# Recognizing a Translation Elongation Factor-Like Protein with a Minibinder

The target, a translation elongation factor-like protein from the Terrabacteria group: MTEFQVQGIKVGNVEEFRWRFMDALIRLDMSLRVGDKVQIVGPDTDFRQTIRQIRVYHEKVKRGKPGQRVWVPVEEHVRPGDAVVVISRPEEGPRQRLGSA

The 90-residue starting binder: GLNGIDFGKVDLSFLAQIYNIVAKPDPEDPNKAIYQVKFTDGEIVNLTEEQQGQFIEFLAKLRKKFSRKDLRKIYRLDRKAMLKFLEENQ

A model of the two together, with the target as the first chain:
């Protein structure tokens, strides 16, 4: 079902956290893009941040794709299993959503 | 070695031996995490449940003490510089 107010689309889950780099390995089910504002949420985790960098392996990319594992700097400690939810995304171009009857 | 790890007591000389701490899924229980300590000498050991709780509490204390802006600066430093910064700001 298409949501006109699709805020809070879950795009993946945290698999790993590294304290030295303050980053998380996220397994993506949906695209994640540089510029996305996300909420990272779990039993003891709840905060928001803008995604400023995404790495696949060691390469910076503008977009993480479904099925990929991506490294993302995080502003706070996250735990394996925490959900990553896109709550805002900058517009990318002339794509328009069409109403349906 | 795990000898003397006490995240409830900030011993910066001891923390300097720690290269990284990595949280990942427990291979025997996917609803749990293991926290693996990697020492600067290459040794790797898992935190006990007690030490894991102490580590998580330590991270929470850092978040209370420092703004997000300051934490971002701290986390860009290498390990030794970060520990020195924390020592100077106690």
């Amino acid at each position: 079902m298409t949501e006109f107010q699709v805020q809070g689309i879950k795009v993946g889950n945290v698999e790993e956290f590294r304290w030295r780099f303050m980053d998380a390995l996220i397994r993506l089910d949906m695209s994640l893009r540089v510029g996305d504002k996300v909420q990272i949420v779990g039993p003891d985790t709840d905060f928001r941040q803008t995604i400023r960098q995404i790495r696949v392996y060691h390469e910076k990319v503008k977009r993480g794709k479904p099925g990929q594992r991506v490294w993302v700097p995080v502003e706070e400690h996250v735990r394996p299993g925490d959900a990553v939810v896109v709550i805002s995304r900058p517009e990318e171009g002339p794509r328009q959503r069409l109403g349906s009857a | 070695g795990l000898n003397g790890i006490d995240f409830g007591k900030v011993d910066l000389s001891f923390l300097a031996q720690i290269y990284n701490i990595v949280a990942k899924p427990d291979p025997e229980d996917p609803n749990k995490a293991i926290y693996q300590v990697k020492f600067t000498d290459g040794e790797i050991v898992n935190l006990t449940e007690e030490q894991q709780g102490q580590f998580i509490e330590f991270l929470a204390k850092l978040r209370k003490k420092f703004s997000r802006k300051d934490l971002r600066k701290i986390y860009r430093l290498d390990r030794k510089a970060m520990l020195k910064f924390l020592e100077e700001n106690q």

The target's site runs from Glu15 to Met22 and includes loop residues Glu75, Glu76, His77 and Pro80. The binder's first strand pairs with the backbone of target Phe17 and Trp19, while its helices meet target Trp19 and the loop.

Computation, not experiment, supplies every structure here and decides whether binding rises, falls or holds. Each step edits the template, the best binder so far.

## D26S and Y35F

Binder Asp26, in a loop, has no steady target contact; Tyr35, on the second strand, lies against target His77 and hydrogen-bonds to it. If D26S and Y35F are applied, predicted binding drops sharply. The variant cannot be placed reliably. Losing the tyrosine hydroxyl is a plausible cause, though neither edit is tested alone.

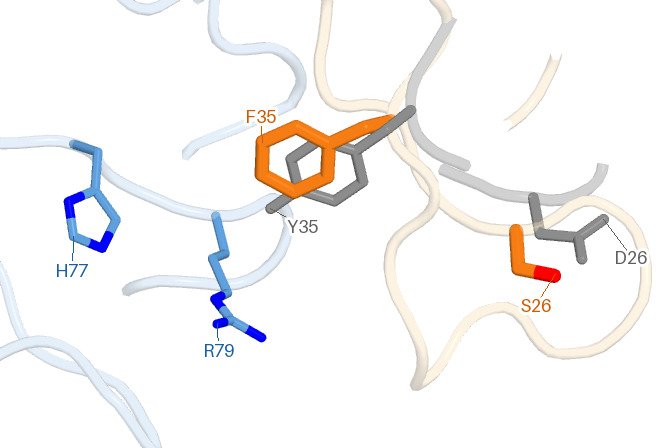
Y35F and D26S with target His77 and Arg79; in close-ups, old side chains are gray, new ones orange and target residues blue. Only one of the repeated predictions is pictured each time, with dashes for its possible hydrogen bonds; only those that persist from model to model count as bonds in the text.

## I21E and R68Q

Binder Ile21 pairs with the backbone of target Trp19 and rests against it; Arg68, on the third helix, forms salt bridges with target Glu75 and Glu76. For I21E with R68Q, modelled binding worsens greatly. No dependable pose emerges. Placing a carboxylate against tryptophan and removing a positive charge from the acidic loop could both contribute.

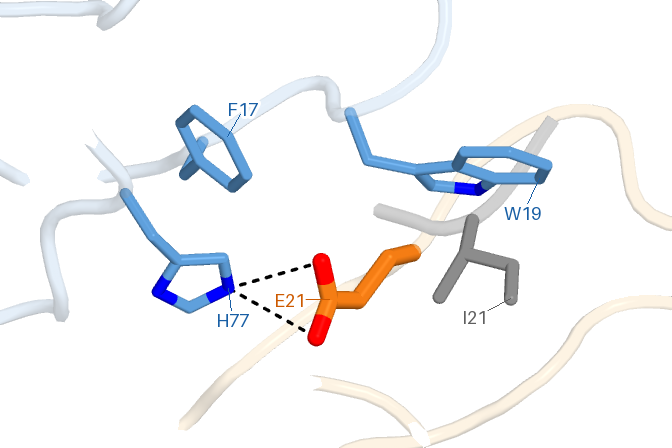
I21E with target Phe17, Trp19 and His77.

## A23R and P25A

On the first strand, binder Ala23 and Pro25 both touch target Pro80, and Ala23 pairs with the backbone of target Phe17. Engineered into the template, A23R and P25A loosen predicted binding severely, leaving the pose uncertain. Arginine may be too bulky here, and alanine offers less nonpolar surface than proline.

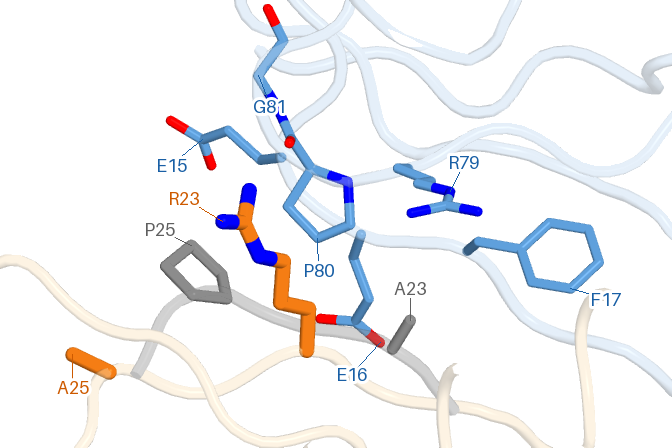
A23R and P25A, laid onto the template's pose, with target Phe17, Arg79 and Pro80.

## Y19Q and N20Q

Binder Tyr19 and Asn20, on the first strand, both lie against target Arg20. Tyr19 hydrogen-bonds to it, and Asn20 to the backbone of target Trp19 and Arg20. The Y19Q/N20Q variant is predicted to bind more tightly and becomes the template.

Gln19 only grazes target Arg20, while Gln20 keeps the backbone bonds and also reaches target Arg18. Binder Ile18 gains a backbone hydrogen bond to target Arg20, Met82 settles against the same arginine, and binder Arg79 leaves target Trp19. Longer reach at position 20 or less bulk at 19 may explain the gain.

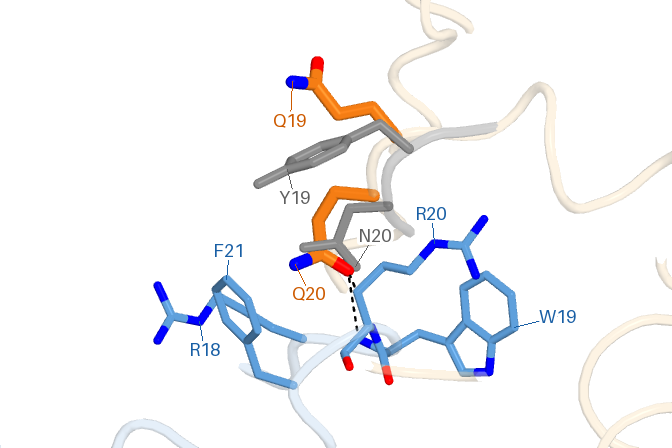
N20Q and Y19Q with target Arg18, Trp19, Arg20 and Phe21.

## K24R and A33S

Binder Lys24, on the first strand, lies along target Glu16; Ala33, on the second, touches target Pro80. With K24R and A33S applied, computed binding goes down. Arg24 adds a salt bridge to target Glu16, and Ser33 still touches Pro80, so the contacts do not explain the loss. A hydroxyl may suit the proline's nonpolar ring poorly.

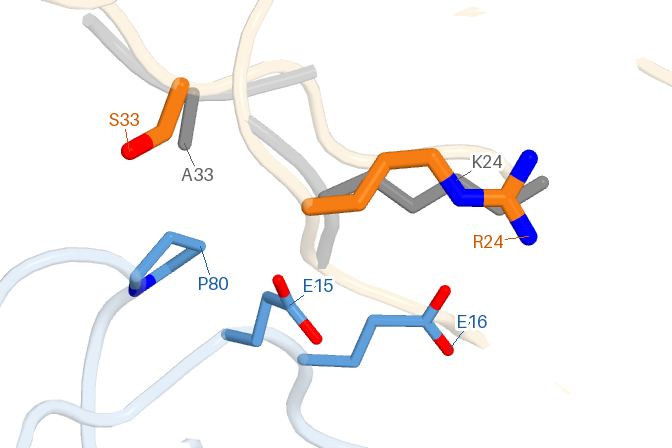
K24R and A33S with target Glu15, Glu16 and Pro80.

## R76K

Binder Arg76, on the third helix, rests on target Phe21 and hydrogen-bonds to its backbone. The predicted consequence of R76K is weaker binding. Lys76 merely brushes target Arg20, and binder Met82 loses contact with that residue. Charge is conserved, so arginine's reach and flat guanidinium group probably matter.

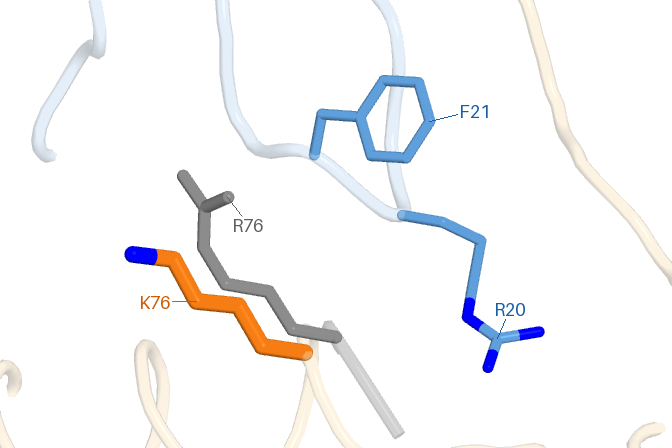
R76K with target Arg20 and Phe21.

## Q19S and K24V

Binder Gln19 lightly touches target Arg20, and Lys24 contacts target Glu16. Introduced together, Q19S and K24V greatly loosen modelled binding, and no reliable pose remains. Both shorten a side chain, and valine also removes a positive charge beside the glutamate; their separate effects are unknown.

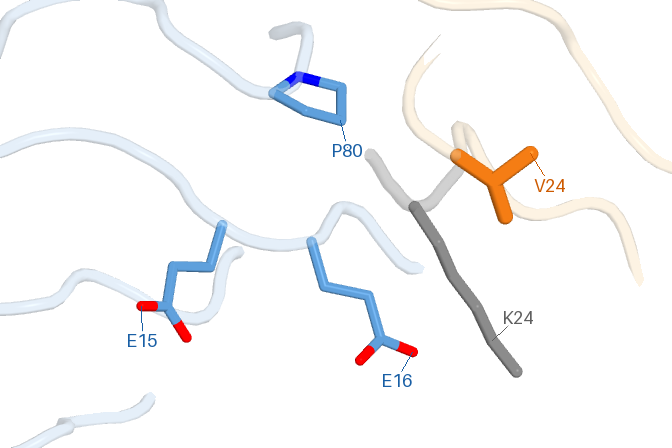
K24V with target Glu15, Glu16 and Pro80.

## Y75R

Binder Tyr75, on the third helix, lies across target Trp19, Arg20 and Met22. The Y75R variant is expected to bind less tightly than the template. Arg75 keeps these neighbors and adds a backbone hydrogen bond to target Arg20, but binder Met82 loses that arginine. A broad, neutral ring probably suits this patch better than a positive charge.

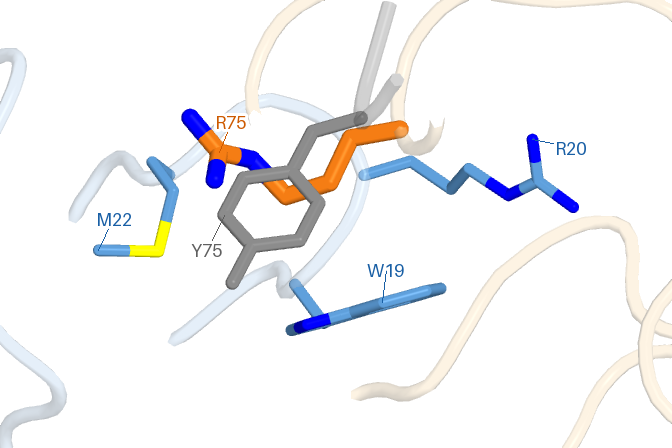
Y75R with target Trp19, Arg20 and Met22.

## K24I and Y35F

Binder Lys24 meets target Glu16, and Tyr35 hydrogen-bonds to target His77. If K24I and Y35F are applied, predicted binding falls steeply, with no trustworthy pose. Each edit removes a polar group beside a polar partner, so either could be responsible.

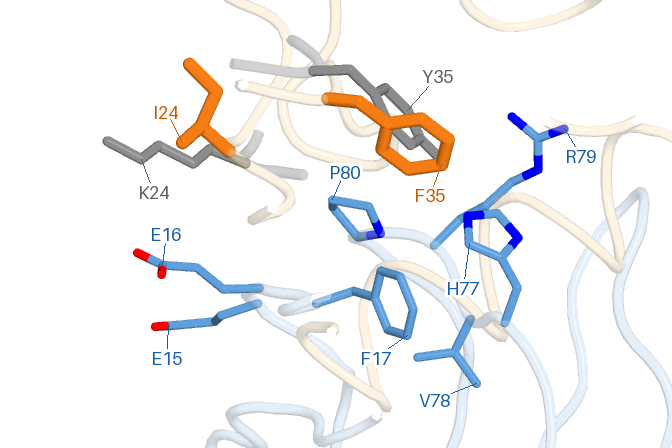
Y35F and K24I, laid onto the template's pose, with target Glu16, Phe17 and His77.

## K24N

Here binder Lys24, beside target Glu16, changes alone. With K24N, computed binding worsens drastically and the binder's position becomes uncertain. Polarity alone appears insufficient. Among variants at this position, only the one carrying arginine keeps a reliable pose, suggesting a need for length and positive charge.

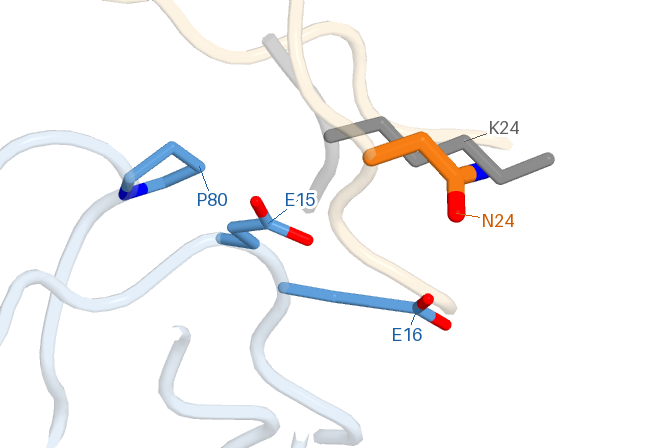
K24N with target Glu15, Glu16 and Pro80.

## R63N and M82Y

Binder Arg63, on the second helix, forms a salt bridge with target Glu76; Met82, on the fourth, rests against target Arg20. Built into the template, R63N and M82Y loosen predicted binding substantially. Neither new residue keeps a steady target contact. Asparagine is short and uncharged, and tyrosine may not fit where flexible methionine does.

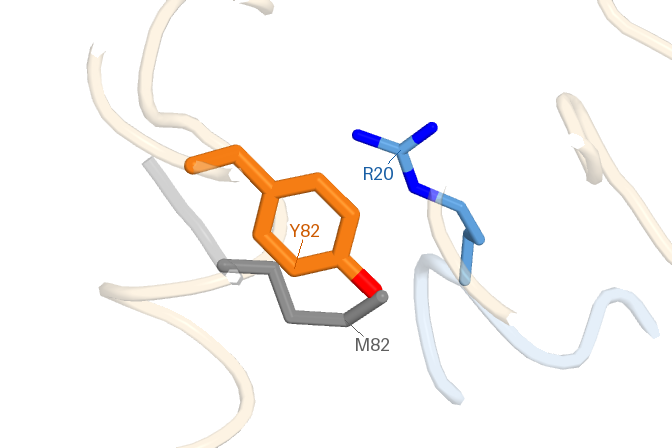
M82Y with target Arg20.

## Y75H and M82R

Binder Tyr75 spans target Trp19, Arg20 and Met22, and Met82 adjoins target Arg20. The Y75H/M82R variant binds less tightly in the model. His75 gains a backbone hydrogen bond to target Arg20 but loses Met22, and Arg82 finds no steady partner.

Elsewhere, binder Pro25 reaches target Glu15 and Leu62 reaches target Trp19, but binder Ile18 loses its hydrogen bond and Arg63 and Arg68 lose salt bridges. The smaller ring, or repulsion between binder Arg82 and target Arg20, may shift the interface.

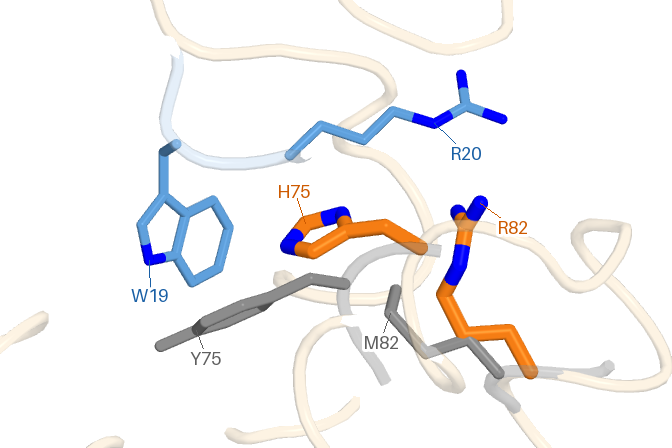
Y75H and M82R with target Trp19 and Arg20, the template laid onto the new pose.

## F55V and Y75L

Binder Phe55, on the second helix, and Tyr75 both lean on target Trp19. If F55V and Y75L are applied, expected binding plunges, and the complex cannot be modelled with confidence. Exchanging both rings for smaller aliphatic groups probably leaves the tryptophan poorly covered.

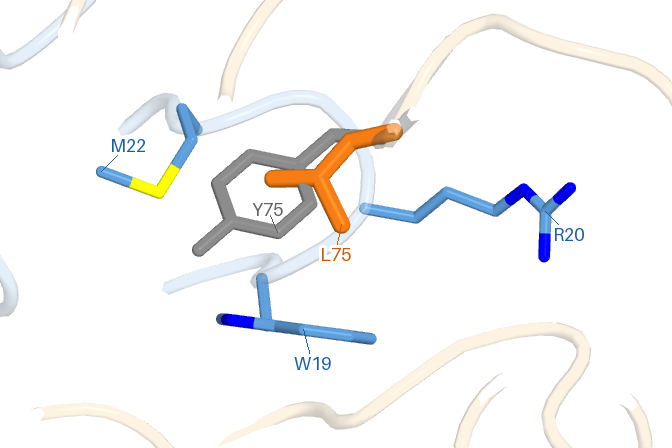
Y75L with target Trp19, Arg20 and Met22.

## R79P

Binder Arg79, on the fourth helix, has no steady target contact, though in the starting design it lies near the like charge of target Arg20. With R79P, predicted binding improves greatly, and the variant becomes the template.

Pro79 makes only glancing contact with target Arg20, which hardly explains the gain. Removing a repulsive charge may help, as may proline's rigidity near the start of a helix.

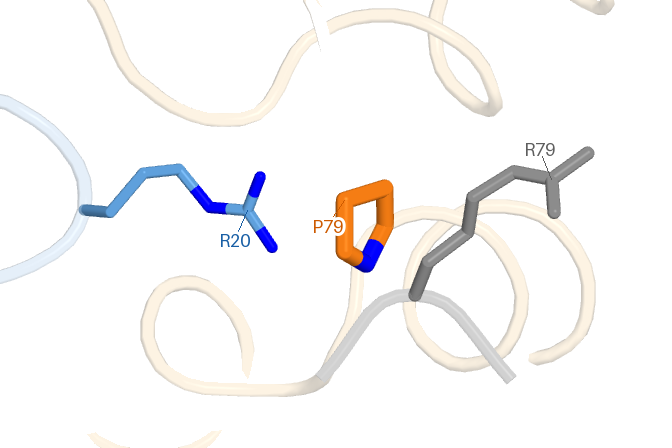
R79P with target Arg20.

## Q19T and L77H

Binder Gln19 and the loop residue Leu77 now each make a backbone hydrogen bond to target Arg20. Engineered into the template, Q19T and L77H sharply loosen computed binding. His77 of the binder keeps its bond, whereas Thr19 only skims the arginine. That lost bond may contribute, but so may replacing a nonpolar leucine.

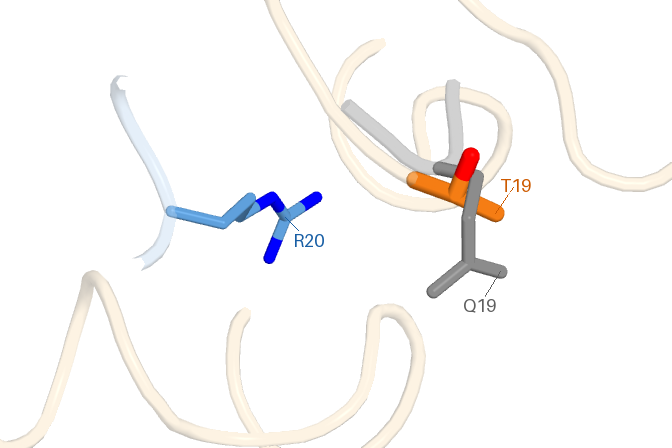
Q19T with target Arg20.

## F55Y and R68E

Binder Phe55 touches target Trp19; Arg68 lies against target Glu75 and Glu76, forming a salt bridge with Glu75. The F55Y/R68E variant is predicted to bind far less tightly and has no reliable pose. Charge reversal beside the glutamates is a likely cause, although the added hydroxyl may also interfere.

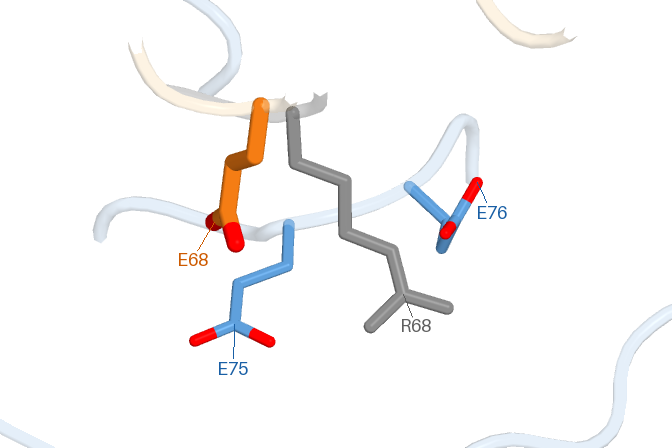
R68E, laid onto the template's pose, with target Glu75 and Glu76.

## What the target wants

The best design carries Y19Q, N20Q and R79P, and is predicted to bind far better than the starting binder, with a confidently modelled interface: GLNGIDFGKVDLSFLAQIQQIVAKPDPEDPNKAIYQVKFTDGEIVNLTEEQQGQFIEFLAKLRKKFSRKDLRKIYRLDPKAMLKFLEENQ

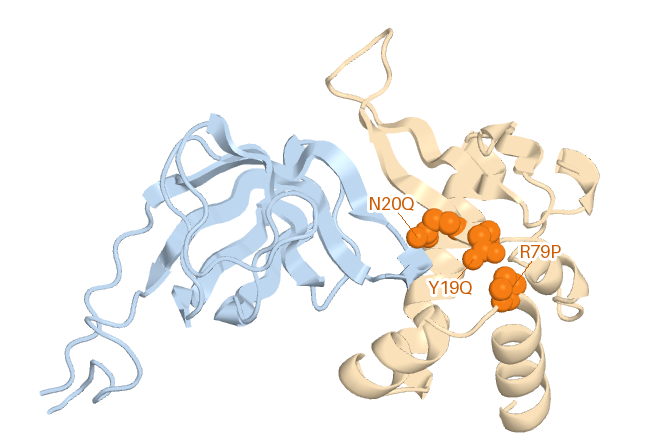
The final complex, with the target pale blue, the binder pale orange and side chains that differ from the start as orange spheres.

The predictions favor a binder strand paired with target Phe17 and Trp19, with nonpolar Ile21, Phe55 and Leu59 and aromatic Tyr75 around the tryptophan. Around target Arg20 they favor backbone hydrogen bonds and neutral binder residues: Gln19, Gln20, Pro79 and Met82.

Positive charge appears to belong elsewhere, with binder Lys24 beside target Glu16, Arg63 and Arg68 at the acidic loop, and Arg76 over target Phe21. Binder Tyr35 supplies a hydroxyl to target His77, and compact, nonpolar Ala23, Pro25 and Ala33 meet target Pro80.

The predictions disfavor adding positive charge near target Arg20, removing it near the glutamates, shrinking the rings around target Trp19 and crowding target Pro80. Many of these preferences rest on paired edits; those at binder positions 24, 75, 76 and 79 have the support of single substitutions.